The target was the probable oligoribonuclease of Drosophila melanogaster.

Target sequence: MLAHLRRVGLSLNRQIRSHIAFNSNDRMSSTCGLDTDIVWMDLEMTGLDIEKDKILEVACIITDQDLNVKSEGPCFAINHPQEVYDSMNEWCMKHHYNSGLIDRCKSSDVNLEEASNLVLSYLEKNIPKRACPLGGNSVYTDRLFIMKFMPLVDAYLHYRIVDVSTIKELAKRWHPAILDSAPKKSFTHRSLDDIRESIKELAYYKANLFK

Starting minibinder: GLSRAEIKRRFRRFMKPFIDEELMKALEKVLDELLDLSLEERREVRKEFRREIRRQFRAGEISLEEYVVSLAFLVFMSNLQFEEEEDERRRRRR

Backbone model:
């Protein structure tokens, strides 16, 4: 049992090292992406207090300017010491345990530093440096956590955001009938699905509020 | 459960941003070996692999790129493990 399992792990290690060592000079970054692309991210957190709360899950998708998906990026939970999970208030604790997020965090193989490296590598391979804005709903909150906990990811993104919630607020005020007809969100508590819903929401606004 | 073909489609989609096609094919063969293992055996392989890549990275034996690709593979397997364990729990309660 153990010897066989070790052989599988060694094969995995060998394949990655062999292929990457020979191809390390090919960075694949010179013609990846356009500055009109949008990086969509959704974070799950222990709460909204930037001073005490932590990132529990991250997901990324990249679209072109017309909101066609160019790349579905990583989506994963982040492992933390038990005390991080215990620090949540009762509502957050109950909510994240009921959704299975905490179990995913505890079983995750990556910590926060490793998560930051994963996200950064994904962006480096798919978008130009400091060129693409961060998209999402109420994404300024996500941006604050990225600035604190993943500063190299923050530095790789353009400083501007595309916040679909801003468009929603304007639609609420100027075109409420169009807003009322918008596709309903399912709120599945899955970060990739939340991103897909944000993209669909903005696509609805693009078709009905612009031009 | 997920079929092996569907797992491989998800694997390619997930890993595509991190690796080229040649490494993709090589890692699919390793994935096939892992899929032949029980869920508990996969958990043990992941745990040992995680410890080893962390040791190698801290020791300077692998590059950041090698480390990130290894982490991406671990993330895929962890997500798959969680999904398959949840499916088993649902079947037992039904």
């Amino acid at each position: 049992m153990l010897a066989h399992l070790r052989r599988v792990g060694l094969s995995l290690n060998r394949q990655i090292r062999s292929h990457i060592a020979f191809n390390s000079n090919d960075r694949m970054s010179s013609t990846c992406g356009l500055d009109t692309d949008i990086v969509w991210m959704d974070l799950e957190m222990t709460g909204l207090d930037i001073e005490k709360d932590k990132i529990l899950e991250v997901a990324c998708i990249i679209t072109d300017q017309d909101l066609n998906v160019k790349s579905e990026g990583p989506c994963f939970a982040i492992n933390h010491p038990q005390e991080v999970y215990d620090s949540m208030n009762e509502w957050c604790m109950k909510h994240h345990y009921n959704s299975g997020l905490i179990d995913r965090c505890k079983s995750s193989d990556v910590n926060l530093e490793e998560a930051s490296n994963l996200v950064l590598s994904y962006l480096e391979k798919n978008i130009p440096k400091r060129a693409c804005p961060l998209g999402g709903n109420s994404v300024y909150t996500d941006r604050l956590f990225i600035m604190k906990f993943m500063p190299l990811v923050d530095a790789y993104l353009h400083y501007r955001i595309v916040d679909v919630s801003t468009i929603k607020e304007l639609a609420k005020r100027w075109h409420p009938a169009i807003l009322d007809s918008a596709p309903k969100k399912s709120f599945t508590h899955r970060s990739l699905d939340d991103i897909r819903e944000s993209i669909k929401e903005l696509a609805y606004y693009k078709a009905n509020l612009f031009k | 459960g997920l079929s092996r073909a569907e797992i491989k489609r998800r694997f390619r989609r997930f890993m595509k941003p991190f690796i080229d096609e040649e490494l993709m094919k090589a890692l699919e063969k390793v994935l096939d070996e892992l899929l032949d293992l029980s869920l508990e055996e996969r958990r043990e392989v992941r745990k040992e692999f995680r410890r080893e890549i962390r040791r190698q990275f801290r020791a300077g034996e692998i590059s950041l790129e090698e480390y990130v690709v290894s982490l991406a593979f671990l993330v895929f397997m962890s997500n798959l493990q969680f999904e398959e364990e949840e499916d088993e729990r649902r079947r037992r309660r039904r």

Every structure and binding effect described here was computed, and none was measured.

Once L27F, V68T and F82Y were in place, the binder was predicted to hold the target more loosely, so the starting design remained the template. Phe27 added the target's Leu12 to its contact with Ile16, but the binder's nearby Leu23 and Ala26 lost packing, perhaps displaced by the ring. Thr68 let go of target Asn117, while Tyr82 kept the old partners.

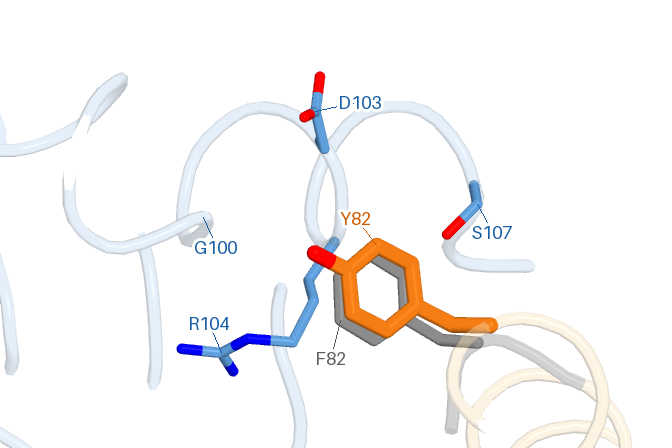
F82Y, with the old side chain in gray, the new in orange, and target residues including Asp103 and Arg104 in blue. Dashes in these pictures mark polar contacts in a single prediction; some don't hold up in repeat predictions, and the text doesn't count them.

The mutant carrying Q56Y, E65V and S78Y amounted to a predicted downgrade. Tyr78 gained packing on the target's Arg104, Ser107 and Ser108, but Tyr56 gave up the hydrogen bond to target Asn13, and Val65 could not keep the salt bridge to target Lys125.

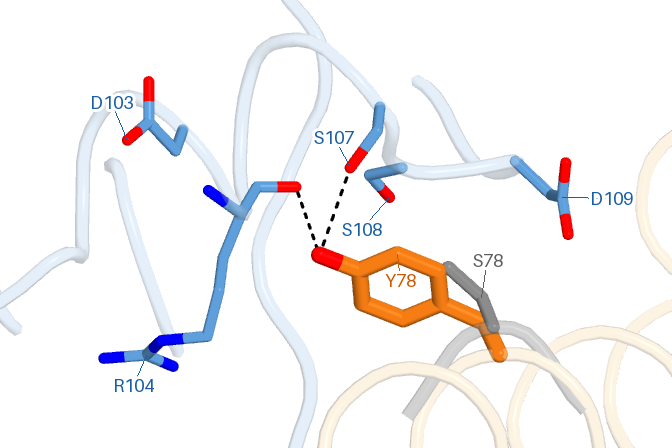
S78Y beside target Arg104, Ser107 and Ser108.

For this binder, E22A, V68I and F82Y together were predicted to be neutral. Ala22 only grazed the target's His19, and Ile68 kept target Ser121 while losing Asn117 and Leu118. A new salt bridge from binder Glu83 to target Arg190 may have compensated.

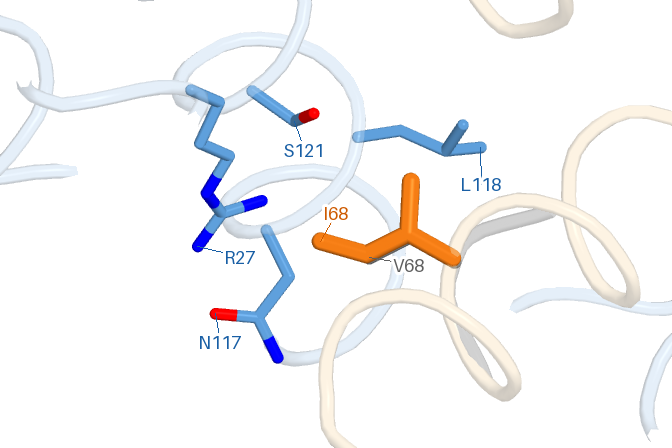
V68I among target Asn117, Leu118 and Ser121.

The computed verdict on Q56M, E65K and S78I was little change. Met56 replaced a hydrogen bond with packing on the target's Asn13 and Arg17, Lys65 lost the bridge to target Lys125, and Ile78 could not hydrogen-bond to target Ser107. The original polar contacts thus looked dispensable, suggesting that the earlier mutant at these positions had suffered from what it introduced, possibly the bulky tyrosines.

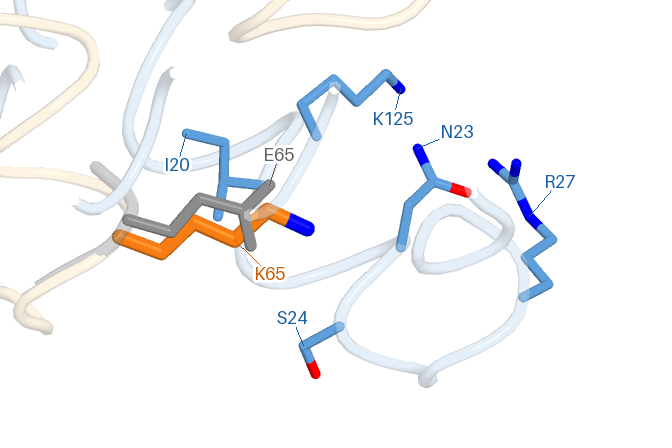
E65K near target Ile20 and Lys125.

With F18V, V75Y and N79I, the binder was expected to bind about as before. Val18 lost the ring's packing on the target's Leu118 and Tyr122, and Ile79 traded a hydrogen bond to the target's Cys75 backbone for packing on Arg104. Tyr75 reached further along that target strand and bonded to the Ala77 backbone, plausibly offsetting the losses.

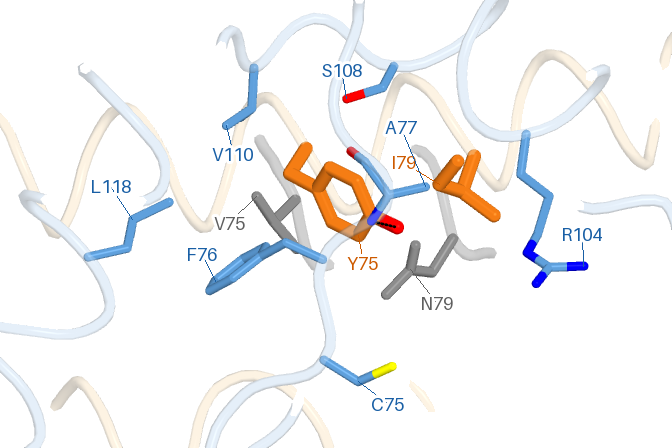
V75Y and N79I with target Cys75, Phe76, Ala77 and Arg104.

F18T, E33Y and F49I read as a downgrade in modelled binding. Thr18 also left the target's Leu118 and Tyr122, while Ile49 kept target Leu12 but exchanged Asn13 for Gly9. Tyr33 picked up the target's His4 and Val8, apparently too little to repay the removal of both phenylalanines.

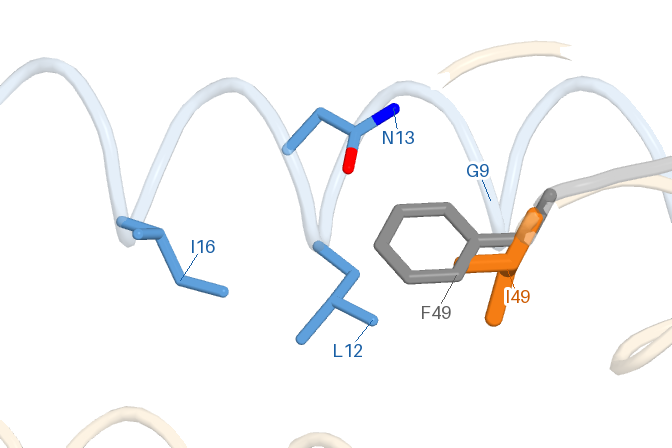
F49I facing target Gly9, Leu12 and Asn13.

Together, R46G, R50N and L71N severely hindered predicted binding. In the template, both arginines formed salt bridges with the target's Asp109, and Leu71 lay against target Glu114 and Leu118. The mutant could not be placed reliably on the target. Losing charge pairing and hydrophobic packing at once was the likely cause, though no single swap could be blamed.

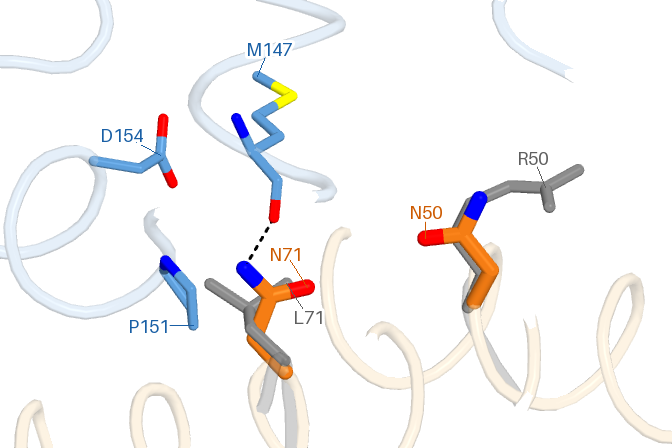
L71N and R50N, with the old binder laid onto the new pose, near target Met147, Pro151 and Asp154.

The prediction for I53V, L64R and N79Q was an improvement, and this mutant became the template. Leu64 had only brushed the target's Asn117, whereas Arg64 hydrogen-bonded to it, lay along target Leu120 and paired with target Glu124. A long aliphatic stem with a charged tip suits such a mixed helical surface. Val53 and Gln79 kept their predecessors' contacts, so Arg64 offered the likeliest explanation, although it was not tested alone.

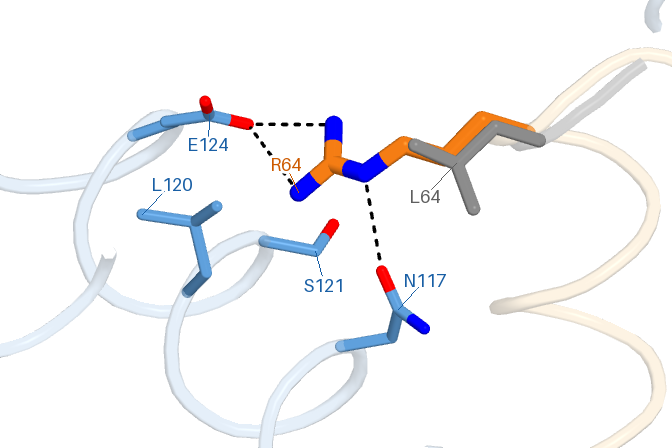
L64R with target Asn117, Leu120 and Glu124.

Once I19V, E22A and E48M were introduced, computed binding stayed about level, and the template was kept. Met48 exchanged a salt bridge with the target's Arg6 for packing on Leu2, Leu5 and Arg6, seemingly an even trade. Ala22 again drew back from target His19, and binder position 19 made no lasting contact either way.

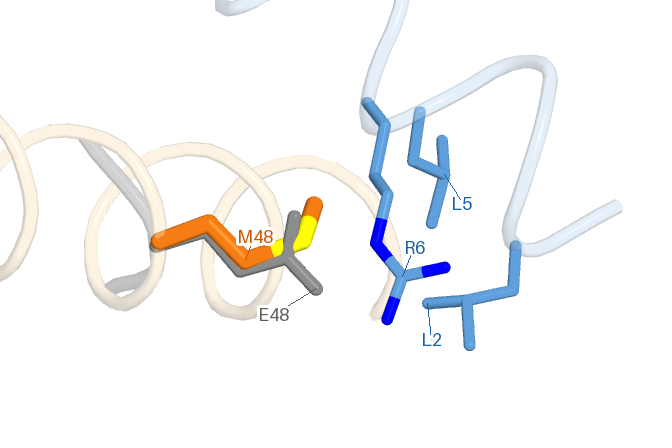
E48M beside target Leu2, Leu5 and Arg6.

F18Y, V68T and F73V counted as a slight predicted upgrade and were carried forward. Tyr18 kept its ring on the target's Leu118 and Tyr122 and added a hydrogen bond to the Leu118 backbone. Thr68 bonded to target Asn117 and Ser121, and Val73 still touched target Leu12. V68T had made no such bonds in the first mutant, so its value probably depended on its surroundings, which now included binder Arg64.

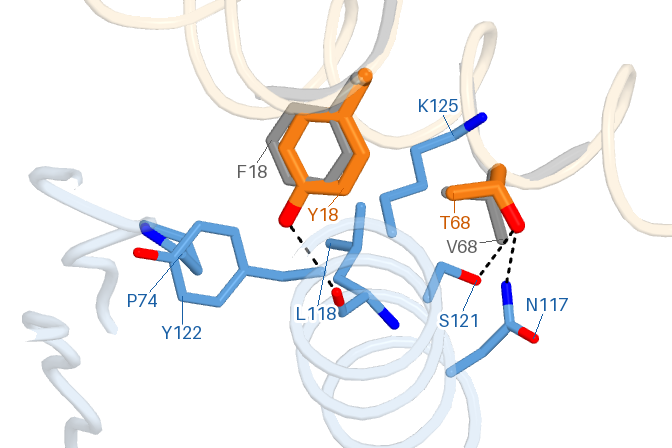
F18Y and V68T along target Asn117, Leu118, Ser121 and Tyr122.

On this template, Y18Q, D20A and L27S were predicted to hinder binding greatly. Gln18 lost both the packing and the hydrogen bond of the tyrosine, Ala20 dropped a salt bridge to the target's Arg27, and Ser27 lacked even the leucine's light contact with the target helix around Ile16. These polar replacements at 18 and 27 presumably covered hydrophobic surface poorly.

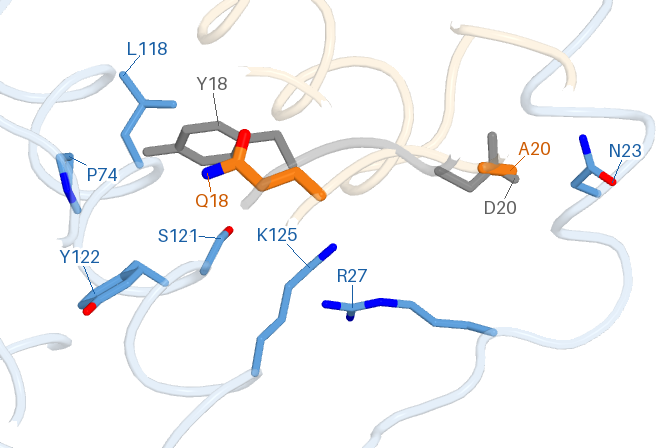
Y18Q and D20A with target Asn23, Arg27, Leu118 and Tyr122.

The computed result for F14V, A26S and V45N was a slight improvement, giving a new template. Asn45 replaced packing on the target's Leu5 with a hydrogen bond to the Val8 backbone, something a valine side chain cannot offer. Val14 and Ser26 touched the target less than before, while binder Leu27 settled onto target Ile16 and binder Arg46 onto target Asp109. Any of these shifts could have contributed.

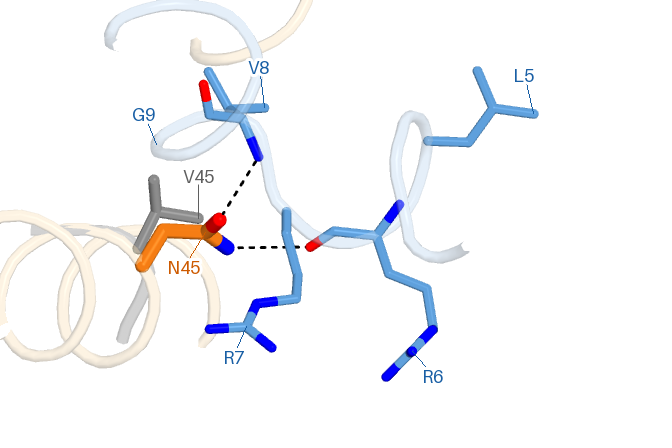
V45N near target Leu5 and Val8.

With L27Y, R64V and V75A in place, the binder was predicted to bind far more loosely. Val64 lost the arginine's whole network with the target's Asn117, Leu120, Ser121 and Glu124, and Ala75 scarcely reached target Phe76 and Val110. Tyr27 spread over the target's Leu12, Gln15 and Ile16, but apparently could not make up the difference.

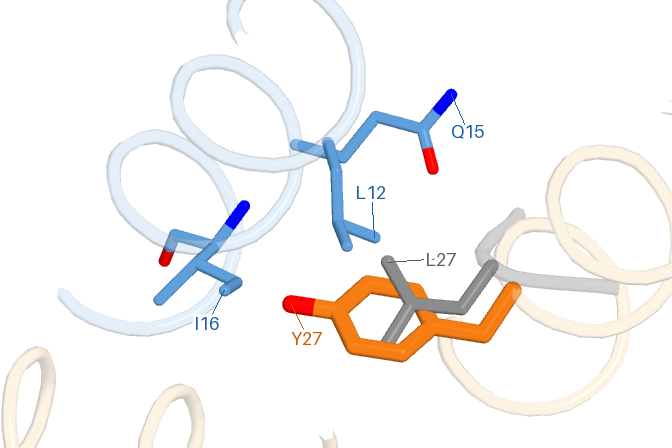
L27Y against target Leu12, Gln15 and Ile16.

L34Y, E66Q and F82E came out as a modelled downgrade. Tyr34 still rested on the target's Val8, and Gln66 kept its packing and added a bond to the target's Ile20 backbone. Glu82, however, lost the ring's packing on target Asp103 and Arg104 and put a negative charge near that aspartate, making repulsion a reasonable suspect.

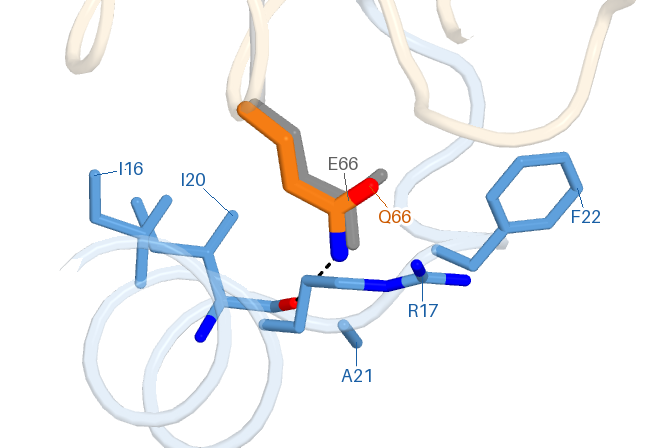
E66Q beside target Ile16, Arg17 and Ile20.

For this binder, Y18F, S26V and Y67F hindered predicted binding, and the template stood. Both rings remained in contact, but without hydroxyls they lost their hydrogen bonds to the target's Leu118 backbone and Glu114, respectively. Binder Arg64 also parted from target Ser121 and Glu124. These polar losses seemed to outweigh the new packing of Val26 on target Gln15.

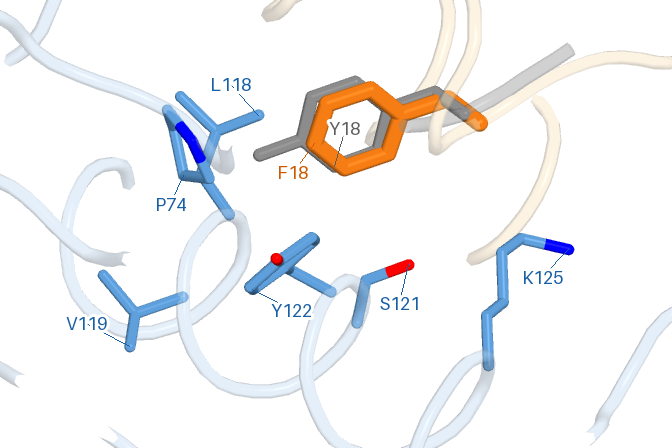
Y18F with target Leu118 and Tyr122.

The best design was therefore the template that combined I53V, L64R and N79Q with F18Y, V68T and F73V, and then F14V, A26S and V45N. It was predicted to bind far better than the start, with a confidently modelled interface.

Final sequence: GLSRAEIKRRFRRVMKPYIDEELMKSLEKVLDELLDLSLEERRENRKEFRREVRRQFRAGEISREEYTVSLAVLVFMSQLQFEEEEDERRRRRR

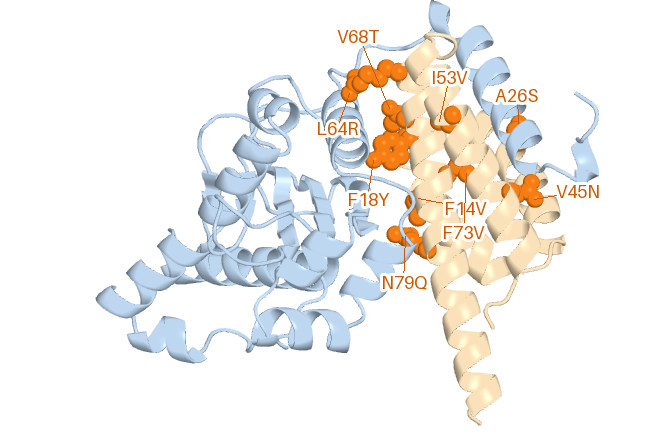
The whole final complex, with the target in pale blue, the binder in pale orange and the side chains that differ from the start as orange spheres.

Since swaps always came in groups, the preferences at single positions remained inferences. The predictions favored binder arginines at 46 and 50 against the target's Asp109, with a hydrophobic residue at 71. Along the target helix from Glu114 to Glu124, they favored side chains that could hydrogen-bond as well as pack: the binder's Tyr18, Arg64, Tyr67 and Thr68. Hydrophobic cover came from binder Leu27 and Phe49 on the target's Ile16 and Leu12, binder Val75 on target Phe76 and Val110, and binder Phe82 on target Asp103 and Arg104. Binder positions 22 and 48 appeared tolerant. The changes to avoid were removing the arginines at 46, 50 or 64, making 71 polar, stripping the tyrosine hydroxyls, shrinking 75, replacing Leu27 with a ring or a serine, and placing an acid beside the target's Asp103.